# Tuning a nanobody against glycine cleavage system H protein

The target was glycine cleavage system H protein from Carnobacteriaceae: MTEKKRYYTEEHEWVEIIEGNTARVGITEHAQEQLGDIVFVDYTSDLQEVAVGDDIVTVESVKSVSDVYAPVSGTVTKQNEQLADAPETVNVSAMDQGWMIEMEISDPSELKHLMDEEAYQAFLAEEEA

Starting nanobody (numbered sequentially, not by an antibody scheme): QVQLVESGGGLVQAGGSLRLSCVVSGSDISRSLMGWYRQAPGKQRELVAAINSRGRTRYVDSVKGRFTISKDNAKKTVYLQMNSLKPEDTADYFCNLIEKSEDPLDVWGQGTQVTVSS

The predicted pose of the binder on its target:
């Protein structure tokens, strides 16, 4: 989609606005590279209302067990059920088919605290320097 | 200090069964990702089976339906029941533990050899 708007966190989560306040959340290509082969994607129990920084998913890989945090507040409307049987989808398509939750953002002003694509790429370059 | 000790390997004829055990000391395995890996001569180490803190399991395709991973948190032991063994299963088998923490803990056992004769 030519008008998809993405925002990024320093914890390597992305938020993509699909339509209005409907968004998808996942982890970046950089994050999946650092994790290695993903073995399990486990959703937090009773995942409905979330605030910024809440645990939404635990990702377990051959290298580590890491939490994924809600980048914005809102109502979770979908979980990507494909990841239960095919967690490697995150490795091969982190920014597309590997989305983790879909949500309705309750406070769009929170997006102003996140990085756009250019800022995120600069952030990655500085961390590696 | 966390230590993992594998046992139960050996020589078995094709079609036979073995049960591997991995005893963990120095850690509470109830909150850990546990895995069995194997390495055949000249090959890279590969994941065979994993079990997480919630008891979910995953297997490499080549062992599905033949191998079962399980654990006993009270005994701090992880098992791999291997049935219908094939010569292709011949390898060193290693137990692995990963804990979520600010200092990631990724611990390996010394391995136990499984040899499947035709």
């Amino acid at each position: 989609m030519t008008e998809k708007k993405r925002y990024y966190t320093e914890e390597h989560e992305w938020v993509e606005i699909i339509e209005g306040n409907t968004a998808r959340v996942g982890i970046t290509e950089h994050a999946q590279e650092q994790l290695g082969d993903i073995v399990f994607v486990d959703y937090t129990s009773d995942l409905q209302e979330v605030a910024v920084g809440d645990d939404i998913v635990t990702v377990e890989s051959v290298k580590s067990v890491s939490d994924v945090y809600a980048p914005v507040s809102g109502t979770v409307t979908k979980q990507n059920e494909q990841l239960a049987d095919a967690p490697e989808t995150v490795n091969v398509s982190a920014m597309d088919q590997g989305w983790m939750i879909e949500m309705e953002i309750s406070d769009p002003s929170e997006l102003k605290h996140l990085m756009d694509e250019e800022a995120y790429q600069a952030f990655l370059a500085e961390e590696e320097a | 200090q966390v230590q993992l000790v594998e046992s139960g390997g050996g020589l078995v004829q094709a079609g036979g069964s073995l049960r591997l055990s991995c005893v963990v000391s120095g850690s509470d395995i109830s909150r850990s990702l546990m895995g069995w890996y194997r390495q055949a001569p000249g090959k890279q180490r590969e994941l065979v089976a994993a079990i997480n803190s919630r008891g979910r399991t995953r297997y490499v395709d080549s062992v599905k339906g033949r191998f079962t991973i399980s654990k006993d948190n009270a005994k701090k032991t992880v098992y791999l029941q291997m049935n219908s063994l094939k010569p292709e299963d011949t390898a060193d088998y290693f137990c692995n533990l990963i804990e979520k923490s600010e200092d990631p803990l990724d611990v390996w056992g010394q391995g136990t050899q499984v040899t499947v004769s035709s």

All structures and effects on binding below were computed predictions, not measurements.

## Trial 1: Thr57Asp + Lys100Tyr

In the starting nanobody, the first reference, Thr57 in CDR2 grazed target Phe40, while Lys100 in CDR3 lay against target Val65 and formed a salt bridge with Asp67. Put simply, the pair made predicted binding far weaker. No reliable binding pose emerged, so contacts could not explain why.

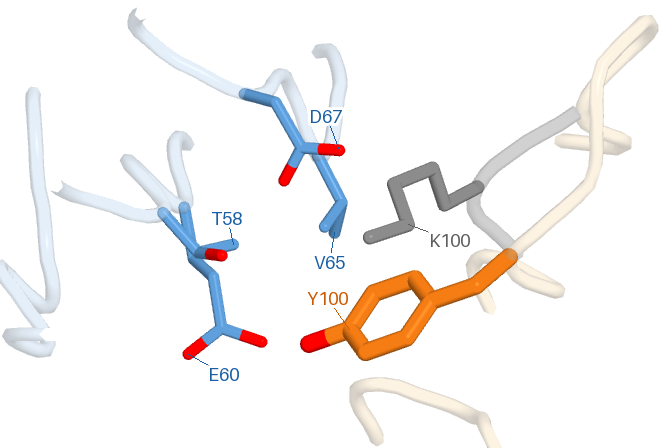
Lys100Tyr overlaid on the reference pose near target Thr58, Glu60, Val65 and Asp67, with the old side chain gray, the new one orange and target residues blue. Each close-up shows one of several predicted models, with close polar atoms joined by dashes; the text goes by what most predictions agree on, which may be fewer bonds.

## Trial 2: Ile98Lys + Lys100Leu

Ile98 in CDR3 rested along target residues Val62 to Val65, and Lys100 paired with target Asp67. Applied to the reference, these replacements were roughly neutral for predicted binding and were not kept.

Lys98 lost target Val65 but hydrogen-bonded to the backbone of Val62, which the binder's Leu47 now touched too. Leu100 lay against target Val65, Ser66 and Asp67. The salt bridge was apparently dispensable, or its loss was offset.

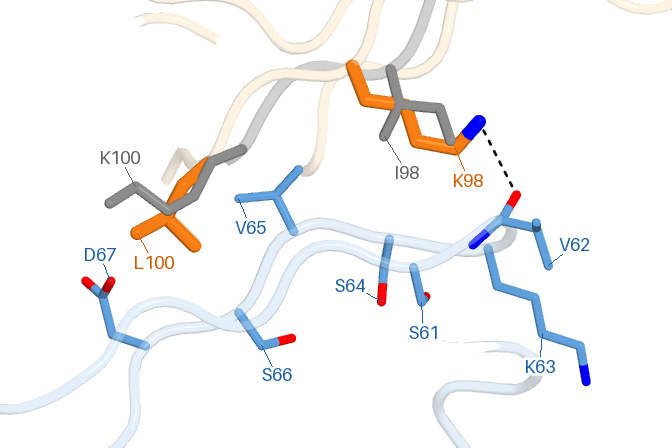
Ile98Lys + Lys100Leu beside target Ser61 through Asp67.

## Trial 3: Arg56Tyr + Lys100Ile

Arg56 in CDR2 touched target Phe40, hydrogen-bonded to the Val41 and Ala84 backbones, and paired with Asp42. Lys100 held the other salt bridge, to target Asp67. Here the predicted consequence was much worse binding, with no trustworthy pose. Losing Arg56's polar network was a plausible cause, though not an isolated one.

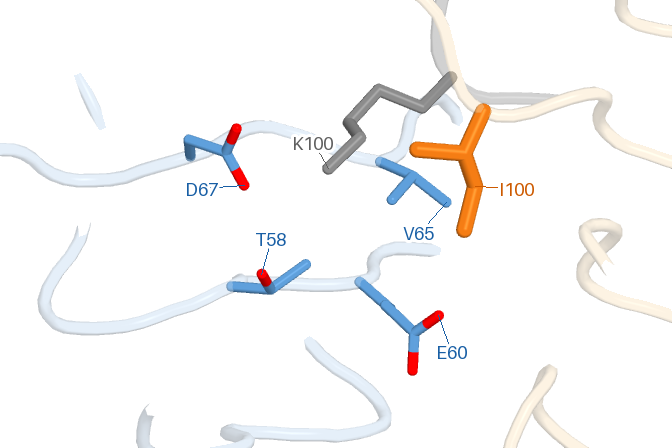
Lys100Ile overlaid on the reference pose near target Val65 and Asp67.

## Trial 4: Ala50Ser + Ile98Leu

Ala50 in CDR2 sat against target Phe40, and Ile98 against target Val62 to Val65. Given these replacements, expected binding was greatly diminished. The binder could not be placed with confidence, so any penalty for putting a hydroxyl beside the aromatic ring remained a guess.

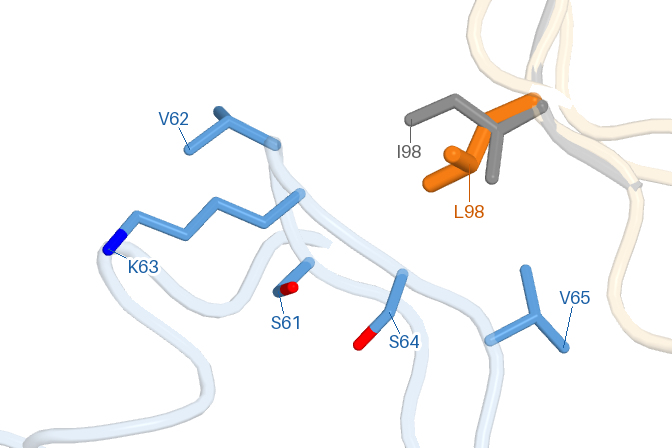
Ile98Leu overlaid on the reference pose along target Ser61 through Val65.

## Trial 5: Leu33Tyr + Thr57Tyr + Ile98Leu

Leu33 in CDR1 spanned target Phe40, Glu60 and Val65. Thr57 skimmed that same Phe40, and Ile98 followed the target's Val62 loop. The trio appeared strongly detrimental to predicted binding and gave no dependable pose. The bulky tyrosines may have fitted poorly.

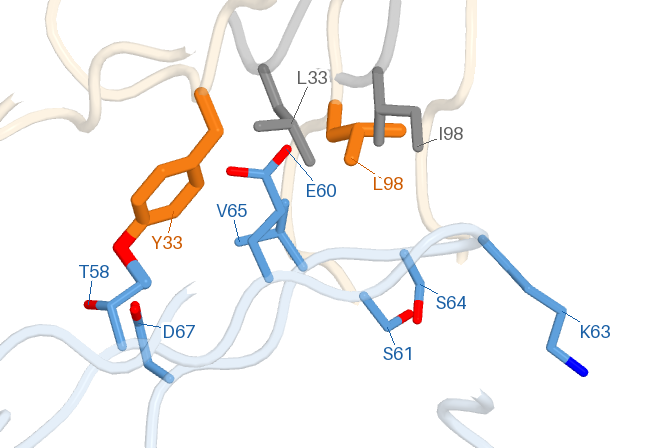
Ile98Leu and Leu33Tyr near target Glu60, Lys63, Ser64 and Val65.

## Trial 6: Arg54Pro + Ile98Leu

Arg54 in CDR2 touched target Asp42 and hydrogen-bonded to the Tyr43 backbone, while Ile98 covered target Val62 to Val65. Put simply, the variant was predicted to stick about as before, and the reference stayed.

Pro54 made no lasting contact, and Leu98 kept all its partners except target Val65. This suggested that Arg54 was expendable and that Leu98 alone had not caused the previous two setbacks.

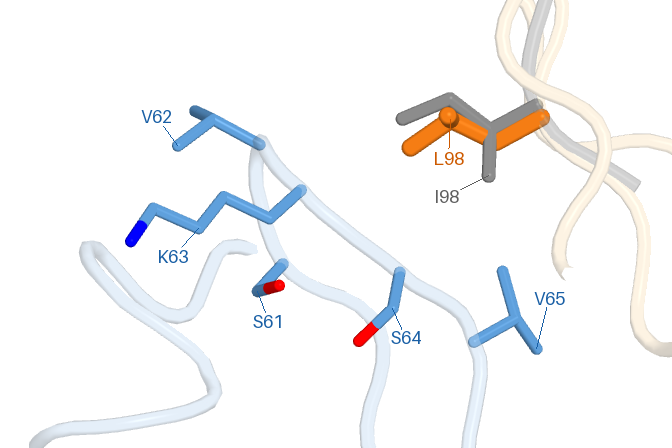
Ile98Leu beside target Ser61 through Val65.

## Trial 7: Ala50Pro + Thr57Glu + Arg58Leu

Ala50 and, faintly, Thr57 touched target Phe40. Arg58 in CDR2 lay across target Val39, Phe40 and Pro87 and hydrogen-bonded to the Val39, Ala84 and Asp85 backbones. Applied to the reference, the replacements disfavored modelled binding.

Pro50 and Leu58 met only target Phe40, and Glu57 hardly reached it. Binder Leu47 also lost target Val39, and Lys100 no longer nestled against target Asp67. A leucine side chain cannot donate hydrogen bonds, which probably contributed.

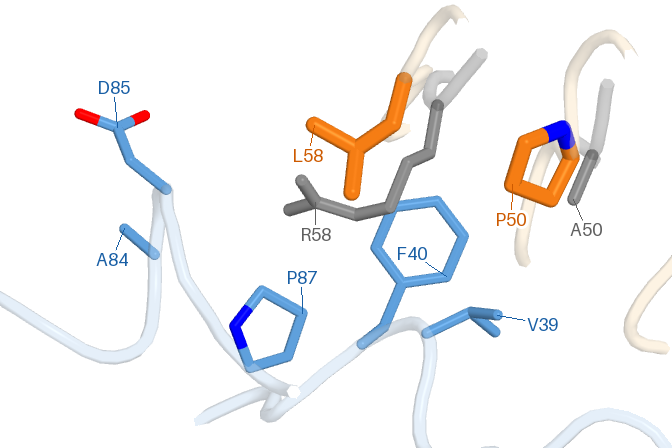
Arg58Leu and Ala50Pro with target Val39, Phe40, Ala84, Asp85 and Pro87.

## Trial 8: Leu33Phe + Thr57Tyr + Ile98Leu

Leu33 contacted target Phe40, Glu60 and Val65, Thr57 sat at the fringe, and Ile98 lined the target's Val62 loop. Given this combination, expected binding was diminished.

Phe33 added target Val39, but binder Ala50 lost target Phe40 and Leu98 lost target Val65. Tyr57 only brushed Phe40. The contacts did not single out a culprit.

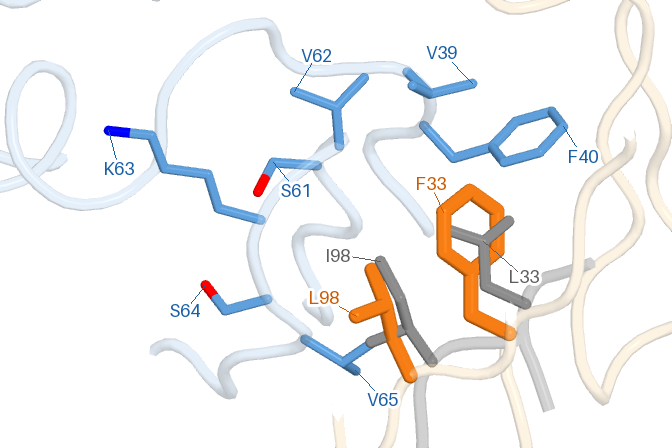
Ile98Leu and Leu33Phe with target Val39, Phe40 and Ser61 through Val65.

## Trial 9: Arg56Tyr + Lys100Arg

Arg56 and Lys100 formed salt bridges with target Asp42 and Asp67, respectively. Replacing them appeared highly detrimental to predicted binding.

Arg100 kept its bridge and added a hydrogen bond to target Thr58. Tyr56 touched target Phe40 and Asp42 but made none of arginine's polar bonds, and binder Leu33 lost target Val65. With the charge at 100 preserved, suspicion fell mainly on Tyr56.

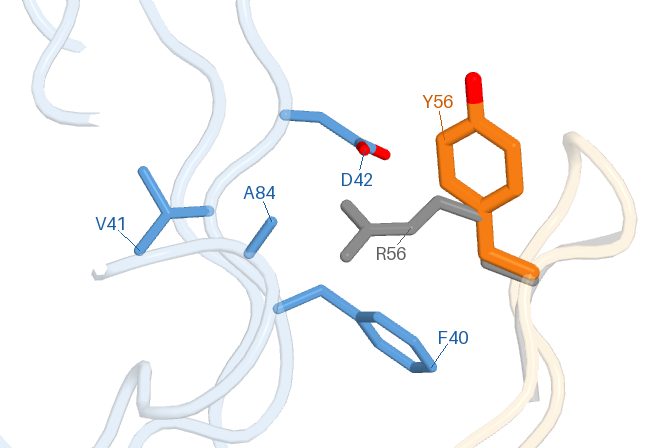
Arg56Tyr among target Phe40, Val41, Asp42 and Ala84.

## Trial 10: Leu33Phe + Ile98Lys

Leu33 sat against target Phe40, Glu60 and Val65, and Ile98 along target Val62 to Val65. Put simply, the pair was predicted to tighten binding, and it became the reference.

Phe33 again reached target Val39, while binder Ala50 lost target Phe40. Lys98 touched target Lys63 and Ser64 and hydrogen-bonded to the Val62 backbone, and binder Leu47 gained target Val62. A broader hydrophobic face and a polar anchor may have worked together, since neither replacement had brought a gain in its earlier combination.

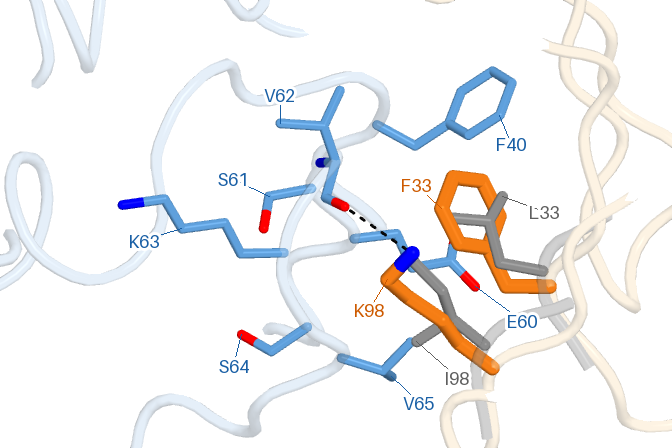
Ile98Lys and Leu33Phe with target Phe40 and Glu60 through Val65.

## Trial 11: Lys100Leu + Pro104Leu

Lys100 still met target Val65 and Asp67, whereas Pro104 in CDR3 had no stable contact. Applied to the new reference, the pair favored predicted binding and was carried forward.

Leu100 settled against target Val65 and Ser66, and Leu104 against target Ser64 and Val65. Binder Lys98 now reached that valine too. Surrounding it with nonpolar carbon probably outweighed the lost salt bridge, as exposed ion pairs often contribute little.

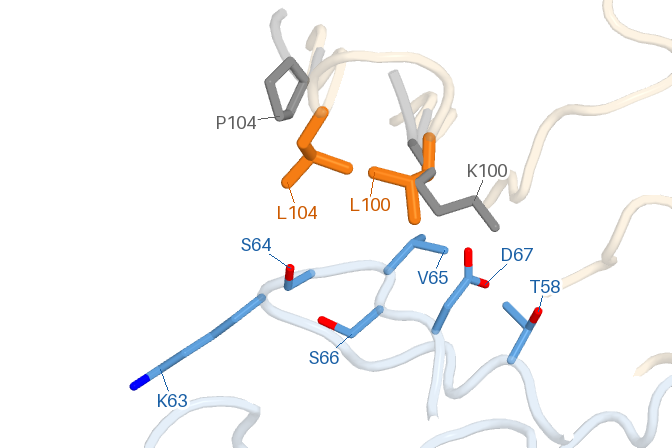
Lys100Leu + Pro104Leu near target Thr58 and Lys63 through Asp67.

## Trial 12: Gly55Asp + Asp103His

Neither Gly55 in CDR2 nor Asp103 in CDR3 consistently touched the target. The computed consequence was worse binding, and the pair was dropped.

The new side chains also lacked stable contacts, but binder Leu104 lost target Ser64 and Val65. Changing its neighbor may have shifted CDR3.

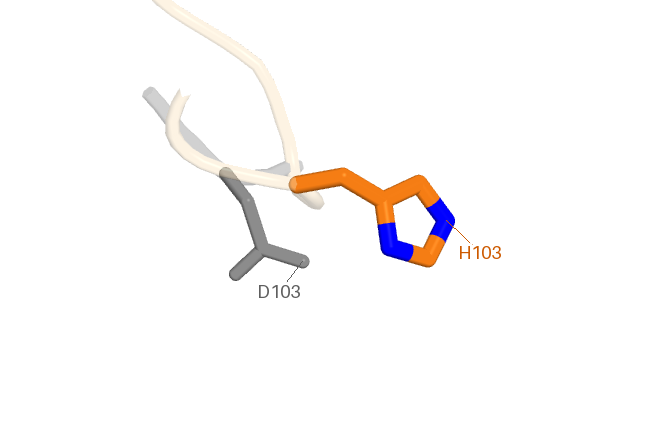
Asp103His, with no target residue close enough to draw.

## Trial 13: Arg31Lys + Ser32Ala + Gly55Asp

Arg31 and Ser32 in CDR1, like Gly55, had no persistent target contact. Given these replacements, expected binding was improved, and all three joined the reference.

None gained a contact, so the interface offered no explanation. Asp55's presence here did make His103 the likelier problem in trial 12.

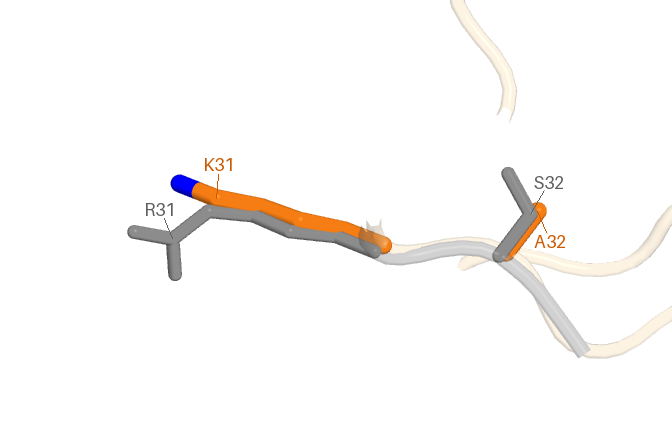
Arg31Lys and Ser32Ala, with no target residue close enough to draw.

## Trial 14: Asn52Ser + Arg58Lys

Asn52 in CDR2 touched target Phe40 and hydrogen-bonded to Asp42 and Glu60. Arg58 bonded to the target's Val39 and Asp85 backbones. The pair appeared detrimental to modelled binding and was not kept.

Ser52 retained only target Phe40, and Lys58 only target Val39 and Phe40. Binder Ser53 picked up hydrogen bonds to target Glu60, while binder Leu47 lost target Val62. The shorter side chains, with fewer donor groups, probably could not bridge the same partners.

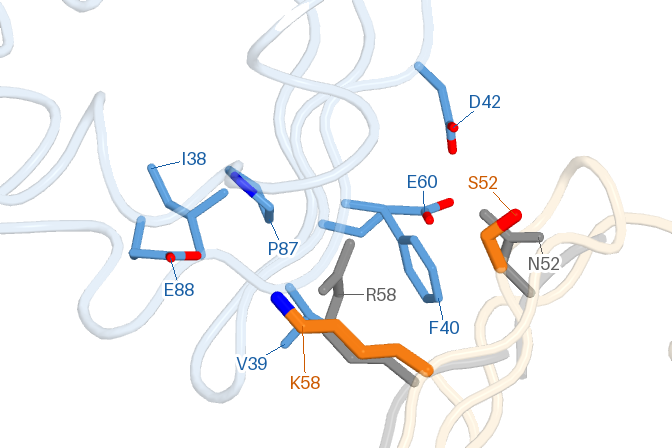
Arg58Lys and Asn52Ser near target Val39, Phe40, Asp42, Glu60 and Pro87.

## Trial 15: Phe33Ile + Thr57Gly

Phe33 covered target Val39, Phe40, Glu60 and Val65, while Thr57 just grazed Phe40. Put simply, predicted binding became far weaker, and the reference stood. Without a credible pose, the lost ring and a floppier CDR2 were only possible explanations.

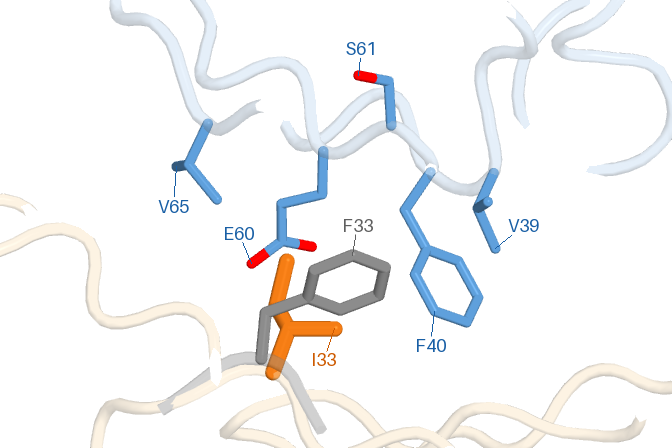
Phe33Ile overlaid on the reference pose near target Val39, Phe40, Glu60 and Val65.

## What this target wants from a binder

The best design carried Arg31Lys + Ser32Ala + Leu33Phe + Gly55Asp + Ile98Lys + Lys100Leu + Pro104Leu. It had a confidently modelled interface and was predicted to bind far better than the start.

Its sequence: QVQLVESGGGLVQAGGSLRLSCVVSGSDISKAFMGWYRQAPGKQRELVAAINSRDRTRYVDSVKGRFTISKDNAKKTVYLQMNSLKPEDTADYFCNLKELSEDLLDVWGQGTQVTVSS

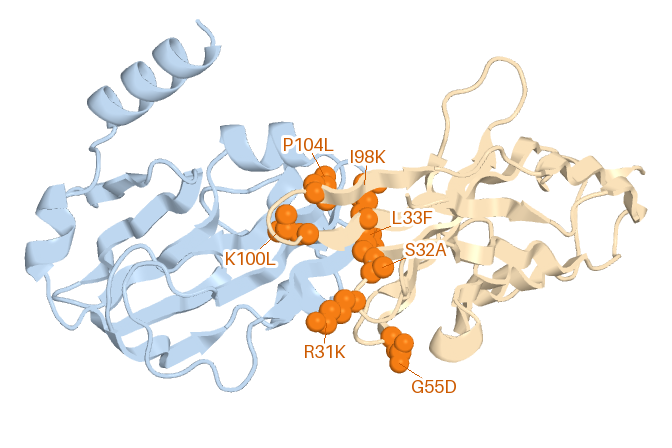
The final complex, with the target pale blue, the binder pale orange and side chains that differ from the start as orange spheres.

The predictions favored keeping the binder's Asn52, Arg56 and Arg58, which surrounded target Phe40 and donated hydrogen bonds to nearby acids and backbone. They also favored Phe33 over the target's hydrophobic strand residues, paired with Lys98 bonding to the target's Val62 backbone, and leucines at 100 and 104 around target Val65. Binder framework residues Tyr37 and Leu47 supplied further contact with target Val62.

The predictions disfavored combinations that removed those CDR2 donors, altered Ala50 or introduced His103. Every variant replacing Thr57 also fared worse despite its slight contact, although that replacement never came alone.